# Minibinder design against bacterial thymidylate kinase

The target was a bacterial thymidylate kinase.

Target sequence: MSGWFITFEGPEGAGKSTQVKLLAPWLEAQGREVVLTREPGNGGWLGVEVRRLVLLSEPMSPEAEYLLYSADRAEHVRRVIAPALAAGKVVLCDRYLDSSLAYQGYGRGLDLGWLRAVAVGVTQGLKPHRTFLLDLPPEVGLARFAGRDRLEREPLEFHQRVRAGYLELAKAEPQRFVVLDATQSPEAIQAELRSHLSTLLR

Starting binder sequence: MKRALRRFIDQAKESGNPEIEEAARRFEELAEEREARGLKGMSEEMVDLFERISDWYEENGYDDFADHAFNSAIQ

All structures and changes in binding described here were predicted by computation, and none was measured.

## The third helix and its neighbours

The first variant made the mutations Glu44Asp and Val47Met in the binder's third helix. Glu44 had rested against target Leu56, and Val47 against target Arg52, Leu55 and Leu56. The variant scored far below the starting design, which remained the reference, the best design so far. No reliable binding mode emerged, so the loss could not be traced to either mutation.

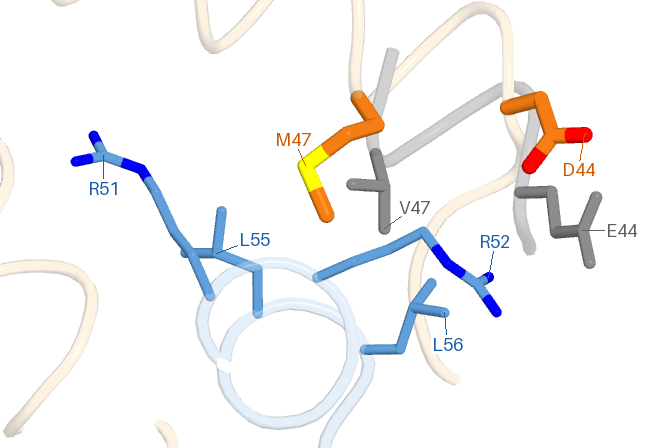
Val47Met and Glu44Asp beside target Arg51, Arg52, Leu55 and Leu56, with old side chains in gray, new ones in orange and target residues in blue. Only one of the repeated predictions is pictured each time, with dashes for its possible hydrogen bonds; only those that persist from model to model count as bonds in the text.

Asp48Pro came with Phe70Arg in the fourth helix. Asp48 had formed a salt bridge with target Arg52, while Phe70 had lain against target Pro40, Arg51, Val54 and Leu55. The pair was predicted to destabilize the complex greatly, and the binder could not be placed with confidence. Proline may have disrupted the helix, and arginine would have brought a positive charge to a largely nonpolar patch beside target Arg51.

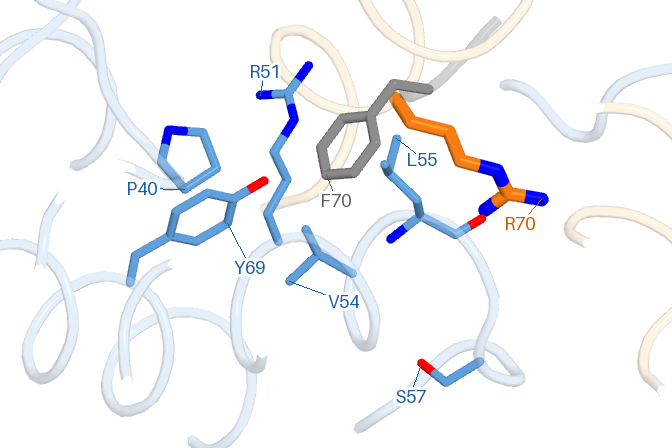
Phe70Arg with target Pro40, Arg51, Val54 and Leu55.

Glu44Leu and Phe70Trp revisited the binder's contacts with target Leu56 and with the patch around target Pro40 and Leu55. The modelled interface deteriorated sharply, leaving no dependable structure. The larger ring may not have fitted the space that held phenylalanine, although the loss of the glutamate could also have mattered.

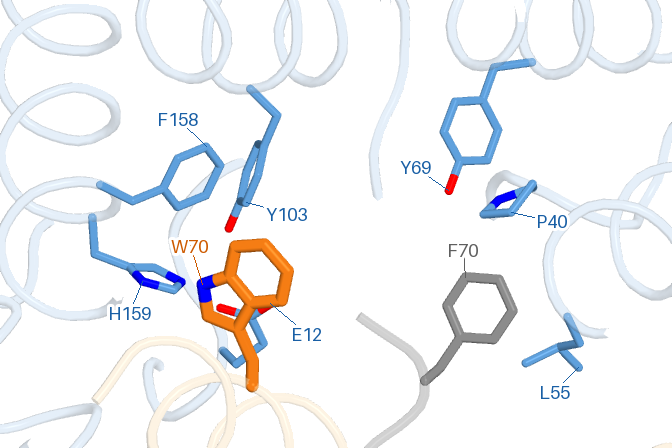
Phe70Trp, overlaid on the reference pose, near target Pro40, Leu55, Tyr69 and Tyr103.

Phe50Val and Glu51Trp changed adjacent residues of the third helix. Phe50 had touched target Leu55, and Glu51 had paired with target Arg51. This variant fell far below the reference and had no convincing bound arrangement. Shrinking a hydrophobic contact while replacing a salt bridge with a bulky ring plausibly accounted for that.

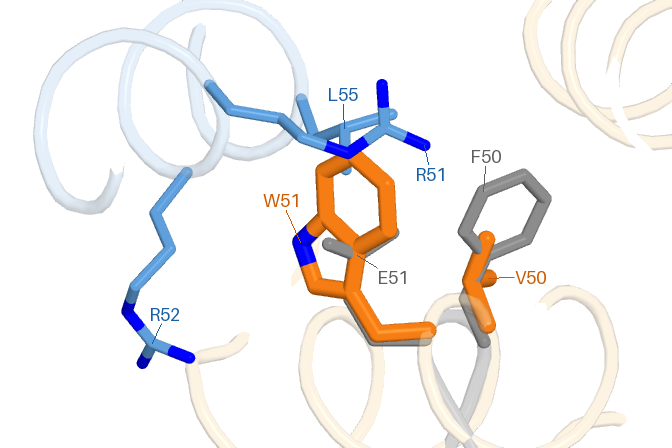
Glu51Trp and Phe50Val, overlaid on the reference pose, with target Arg51, Arg52 and Leu55.

Gly41Thr, Met42Trp and Glu44Trp covered the start of the third helix and the loop before it. Gly41 had grazed target residues Leu55 to Ser57, while Met42 and Glu44 had leaned on target Leu55 and Leu56, respectively. A large destabilization was predicted, with the binder's position unresolved. The added bulk may have crowded this edge of the interface.

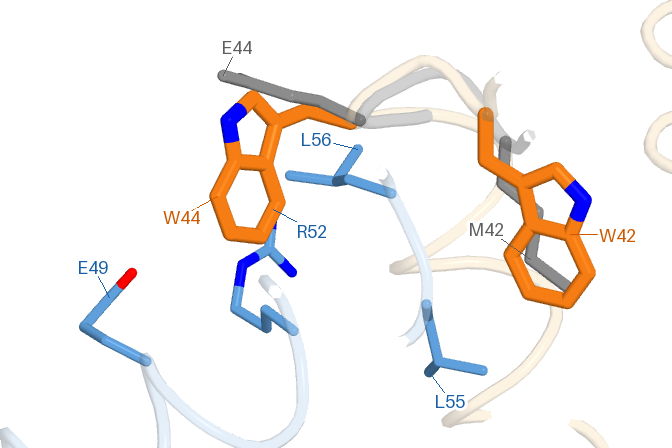
Glu44Trp and Met42Trp, overlaid on the reference pose, beside target Arg52, Leu55 and Leu56.

## The fourth helix opposite target Glu12

Met42Phe in the loop was combined with His68Leu and Asn71Trp in the fourth helix. Met42 had contacted target Leu55, His68 had touched target Glu12 and Phe145, and Asn71 had hydrogen-bonded to that same glutamate. The modelled interface improved, and this variant became the reference.

Phe42 kept the contact with target Leu55 and added a hydrogen bond between their backbones. Leu68 retained the histidine's partners, and Trp71 spread across target Glu12, Pro40 and Arg95. Elsewhere, binder Gln75 gained a hydrogen bond to target His159, and binder Asp64 traded one with target Gly15 for one with target Thr18. Broader aromatic packing was a likely benefit, though no mutation was tested alone.

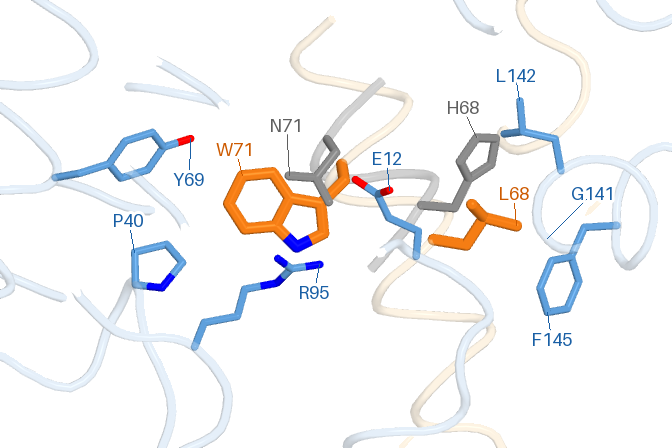
Asn71Trp and His68Leu with target Glu12, Pro40, Arg95 and Phe145.

Leu68His and Trp71Arg then replaced the leucine lying on target Glu12 and Phe145 and the tryptophan covering target Glu12, Pro40 and Arg95. The variant scored below the reference. His68 kept the same partners, whereas Arg71 lost target Pro40 and sat close to target Arg95. Charge repulsion and reduced packing were the probable costs.

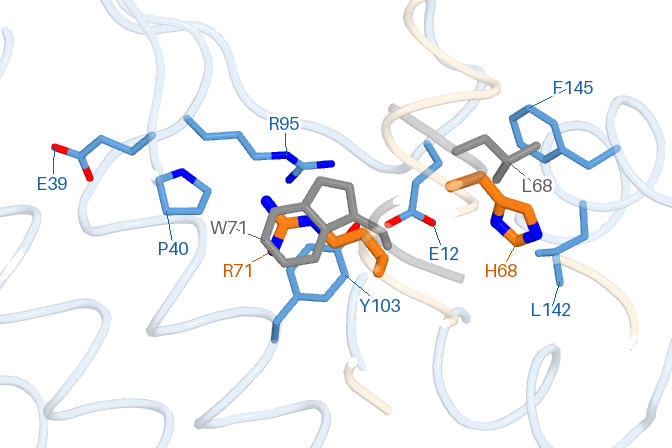
Trp71Arg and Leu68His near target Glu12, Pro40, Arg95 and Phe145.

Trp71Met, Ile74Lys and Gln75Leu altered the binder's C-terminal end. Besides the tryptophan's contacts around target Pro40, this involved Ile74's packing against target Val54 and Leu55 and Gln75's hydrogen bond to target His159. Together they were predicted to destabilize the complex severely. Met71 touched target Glu12 and Tyr103, and Leu75 met target Phe158. Lys74 left target Leu55 but made a salt bridge to target Glu65 and a hydrogen bond to target Tyr69. These polar gains apparently could not make up for the lost packing.

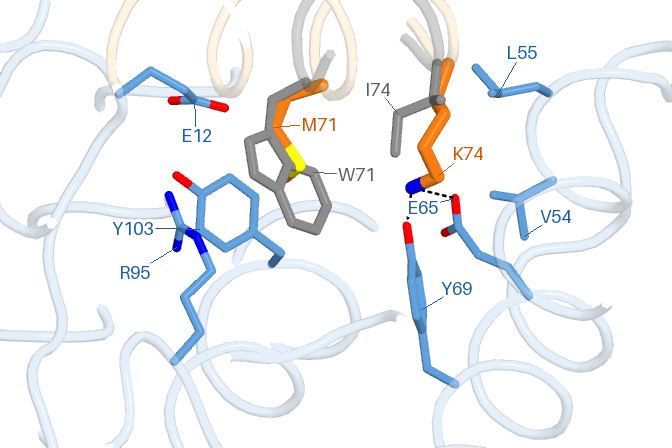
Ile74Lys and Trp71Met among target Glu12, Val54, Glu65, Tyr69 and Tyr103.

## The loop and the contacts around target Lys16

Phe42Ile, Glu44Arg and Asp67Thr were made together. In the reference, Phe42 had packed against and hydrogen-bonded to target Leu55, Glu44 had only brushed target Arg52 and Leu56, and Asp67 had lacked a lasting partner. The result scored far below the reference, with no trustworthy placement. An arginine near target Arg52 may have been repelled, and branched isoleucine may have suited the loop poorly.

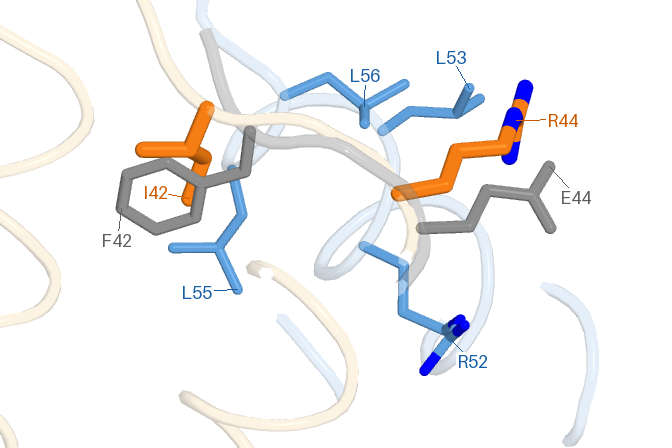
Phe42Ile and Glu44Arg with target Arg52, Leu55 and Leu56.

Arg3Asn in the first helix and Ser43Pro in the loop accompanied Phe70Asn. Arg3 had made glancing contact with target Phe145 and Ala146, as had Ser43 with target Leu56, while Phe70 had nestled against target Pro40, Arg51, Val54 and Leu55. The modelled interface deteriorated greatly, and no clear pose remained. Losing the phenyl ring was a plausible cause, but the other mutations could not be excluded.

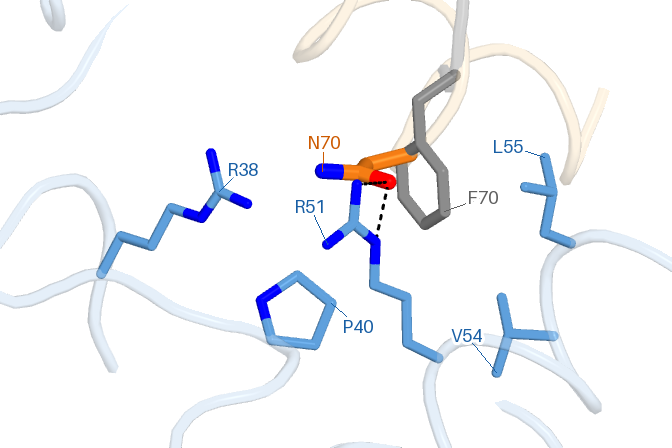
Phe70Asn facing target Pro40, Arg51, Val54 and Leu55.

Another variant carried Phe50Tyr, Asp64Ser and Gln75Gly. Phe50 had rested on target Leu55, Asp64 had hydrogen-bonded to target Thr18 and the backbone of target Ser17, and Gln75 to target His159. The prediction was a strongly destabilized complex of uncertain geometry. Serine may have been a poor substitute for the carboxylate, or the tyrosine hydroxyl may have been costly to bury.

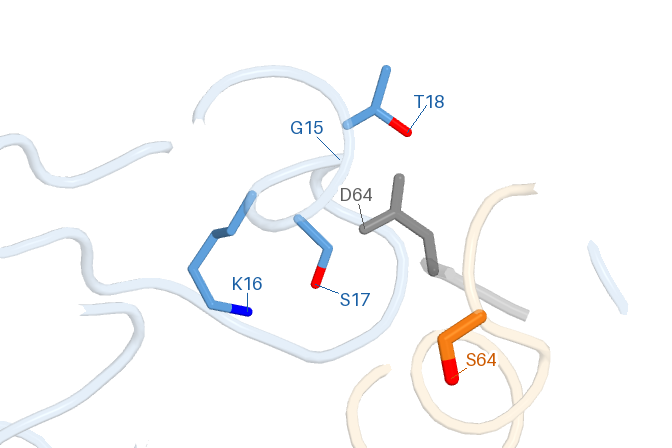
Asp64Ser, overlaid on the reference pose, beside target Gly15, Lys16, Ser17 and Thr18.

Tyr62Glu, Asp67Glu and Leu68His changed the fourth helix and the loop leading into it. Neither Tyr62 nor Asp67 had held a persistent contact, while Leu68 had touched target Glu12 and Phe145. These mutations were predicted to stabilize the complex and were carried into the new reference.

Glu67 formed salt bridges with target Lys16 and Arg95, despite lying near target Asp94. His68 hydrogen-bonded to target Glu12 while still touching target Phe145, and Glu62 found no regular partner. Binder Glu44 also gained a salt bridge to target Arg52. The longer acid at position 67 probably reached the basic pair more easily, although its contribution was not isolated.

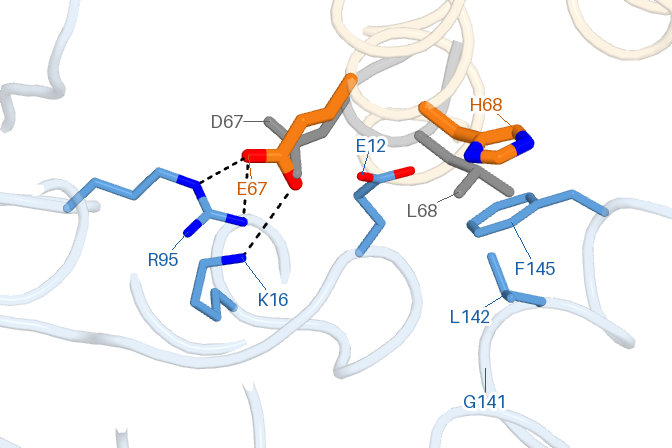
Leu68His and Asp67Glu with target Glu12, Lys16, Arg95 and Phe145.

## The target Leu55 patch and the surrounding positions

Arg3Lys, Gly41Ser and Ile74Tyr were spread along the binder. Arg3 had now made a salt bridge with target Glu152 and a hydrogen bond to the backbone of target Arg150. Gly41 had skimmed target Leu55 to Ser57, and Ile74 had sat on target Val54 and Leu55. The variant scored far below the reference. It bound in a different modelled pose, with Lys3 disengaged, Ser41 hydrogen-bonded to target Glu28 and Tyr74 against target Leu36. Tyrosine may have been too large for the original site.

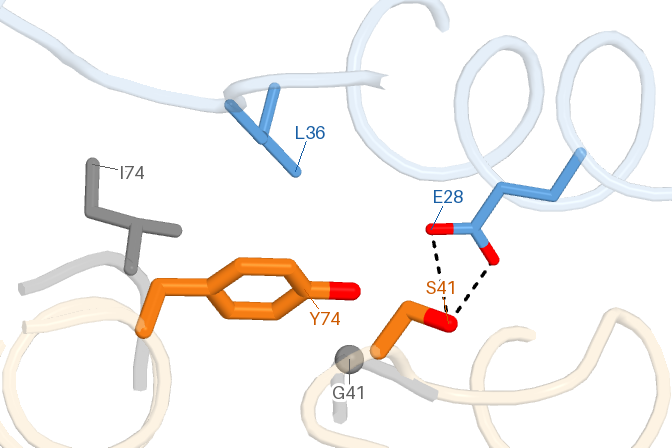
Ile74Tyr and Gly41Ser with target Glu28 and Leu36, the old binder overlaid on the variant's pose.

Phe42Tyr, Glu51Asp and Ile74Asp followed. Phe42 had held target Leu55, Glu51 had paired with target Arg51, and Ile74 had covered target Val54 and Leu55. There was a large deterioration of the modelled interface, and the binder changed position. Tyr42 met target Leu56, Asp51 paired with target Arg52, and Asp74 had no stable contact. A carboxylate was probably ill suited to the nonpolar surface that isoleucine had covered.

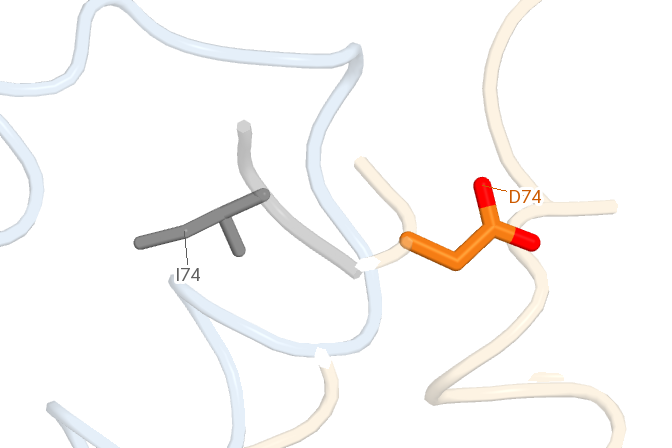
Ile74Asp, with the old binder overlaid on the variant's pose and no target residue near enough to draw.

Arg52Lys and Ala69Val changed binder residues in the third and fourth helices, neither of which had touched the target consistently. The variant scored above the reference and replaced it. The new side chains did not engage the target either, and binder Phe70 lost its contact with target Pro40. The contacts did not explain the gain.

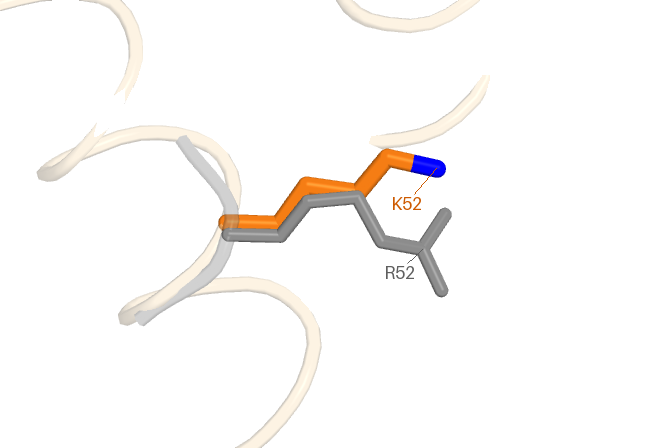
Arg52Lys on the binder, with no target residue near enough to draw.

Lys40Asn was paired with Glu67Tyr. Lys40, in the loop, had lain against target Glu58, and Glu67 had bridged target Lys16 and Arg95. The mutations were predicted to destabilize the complex substantially. Asn40 only grazed target Ser57, while Tyr67 leaned on target Arg38. Loss of the salt bridges seemed the likeliest reason, though the loop mutation may have contributed.

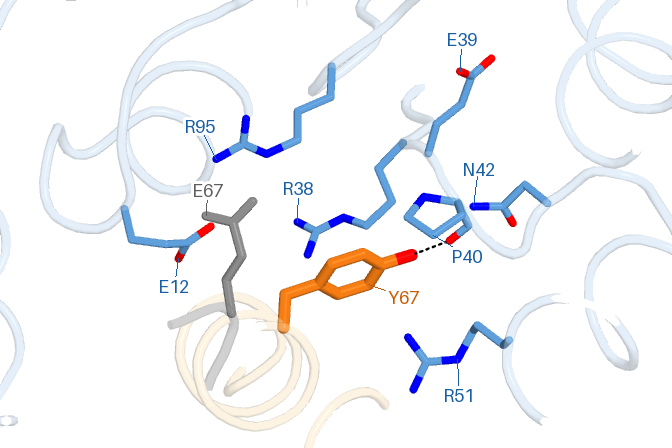
Glu67Tyr among target Glu12, Arg38, Pro40 and Arg95.

Phe42Ser and Ile74Val both shortened side chains that had touched target Leu55, with Ile74 also reaching target Val54. The modelled interface deteriorated steeply. Ser42 made its backbone hydrogen bond to target Leu56 instead of Leu55, and Val74 kept only target Val54. Binder Glu44 lost its salt bridge and binder His68 its hydrogen bond. Uncovering target Leu55 probably loosened the wider interface.

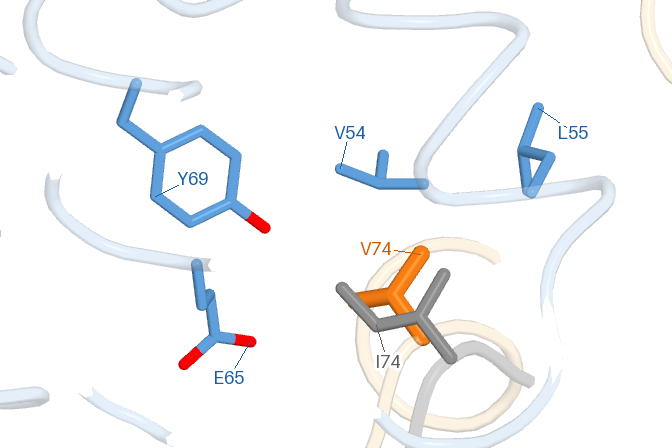
Ile74Val with target Val54, Leu55, Glu65 and Tyr69.

## The interface as a whole

The best design was the reference established by Arg52Lys and Ala69Val, and it scored far above the start. It also carried Met42Phe, Tyr62Glu, Asp67Glu and Asn71Trp, with position 68 back at histidine.

Final binder sequence: MKRALRRFIDQAKESGNPEIEEAARRFEELAEEREARGLKGFSEEMVDLFEKISDWYEENGEDDFAEHVFWSAIQ

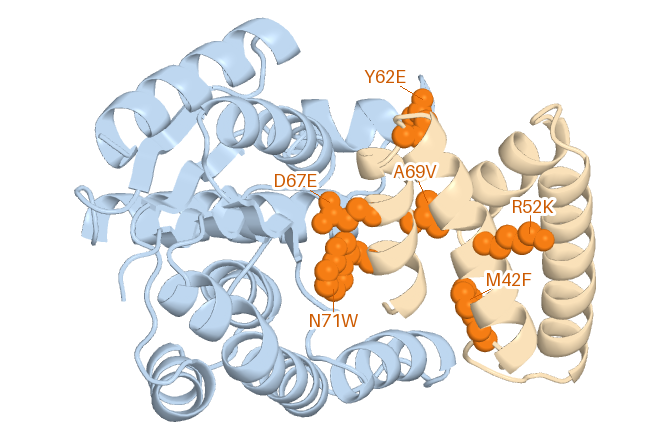
The final complex, with the target in pale blue, the binder in pale orange and side chains that differ from the start as orange spheres.

The predictions favored hydrophobic cover for target Val54, Leu55 and Leu56, supplied by binder Phe42, Val47, Phe50, Phe70 and Ile74. Beside it they favored a large aromatic at binder position 71, where tryptophan finally lay against target Glu12, Pro40 and Tyr69. Binder Phe65 and His68 covered target Phe145, although leucine at 68 also appeared in an improved design.

Around this core, the favored designs offered acids to the target's basic residues: binder Glu67 to target Lys16 and Arg95, binder Glu44 and Asp48 to target Arg52, binder Glu58 to target Arg38, and binder Asp63 to target Lys21. Binder Asp64 hydrogen-bonded to the backbone of target Gly15, and binder Arg3 paired with target Glu152.

Because mutations always came in groups, the preferences of single positions remained inferences. With that limit, the predictions argued against replacing binder Phe70, against shrinking, enlarging or charging Ile74, and against positive charges facing target Arg52 or Arg95. They favored keeping close-fitting nonpolar side chains around target Leu55 and a glutamate within reach of target Lys16 and Arg95.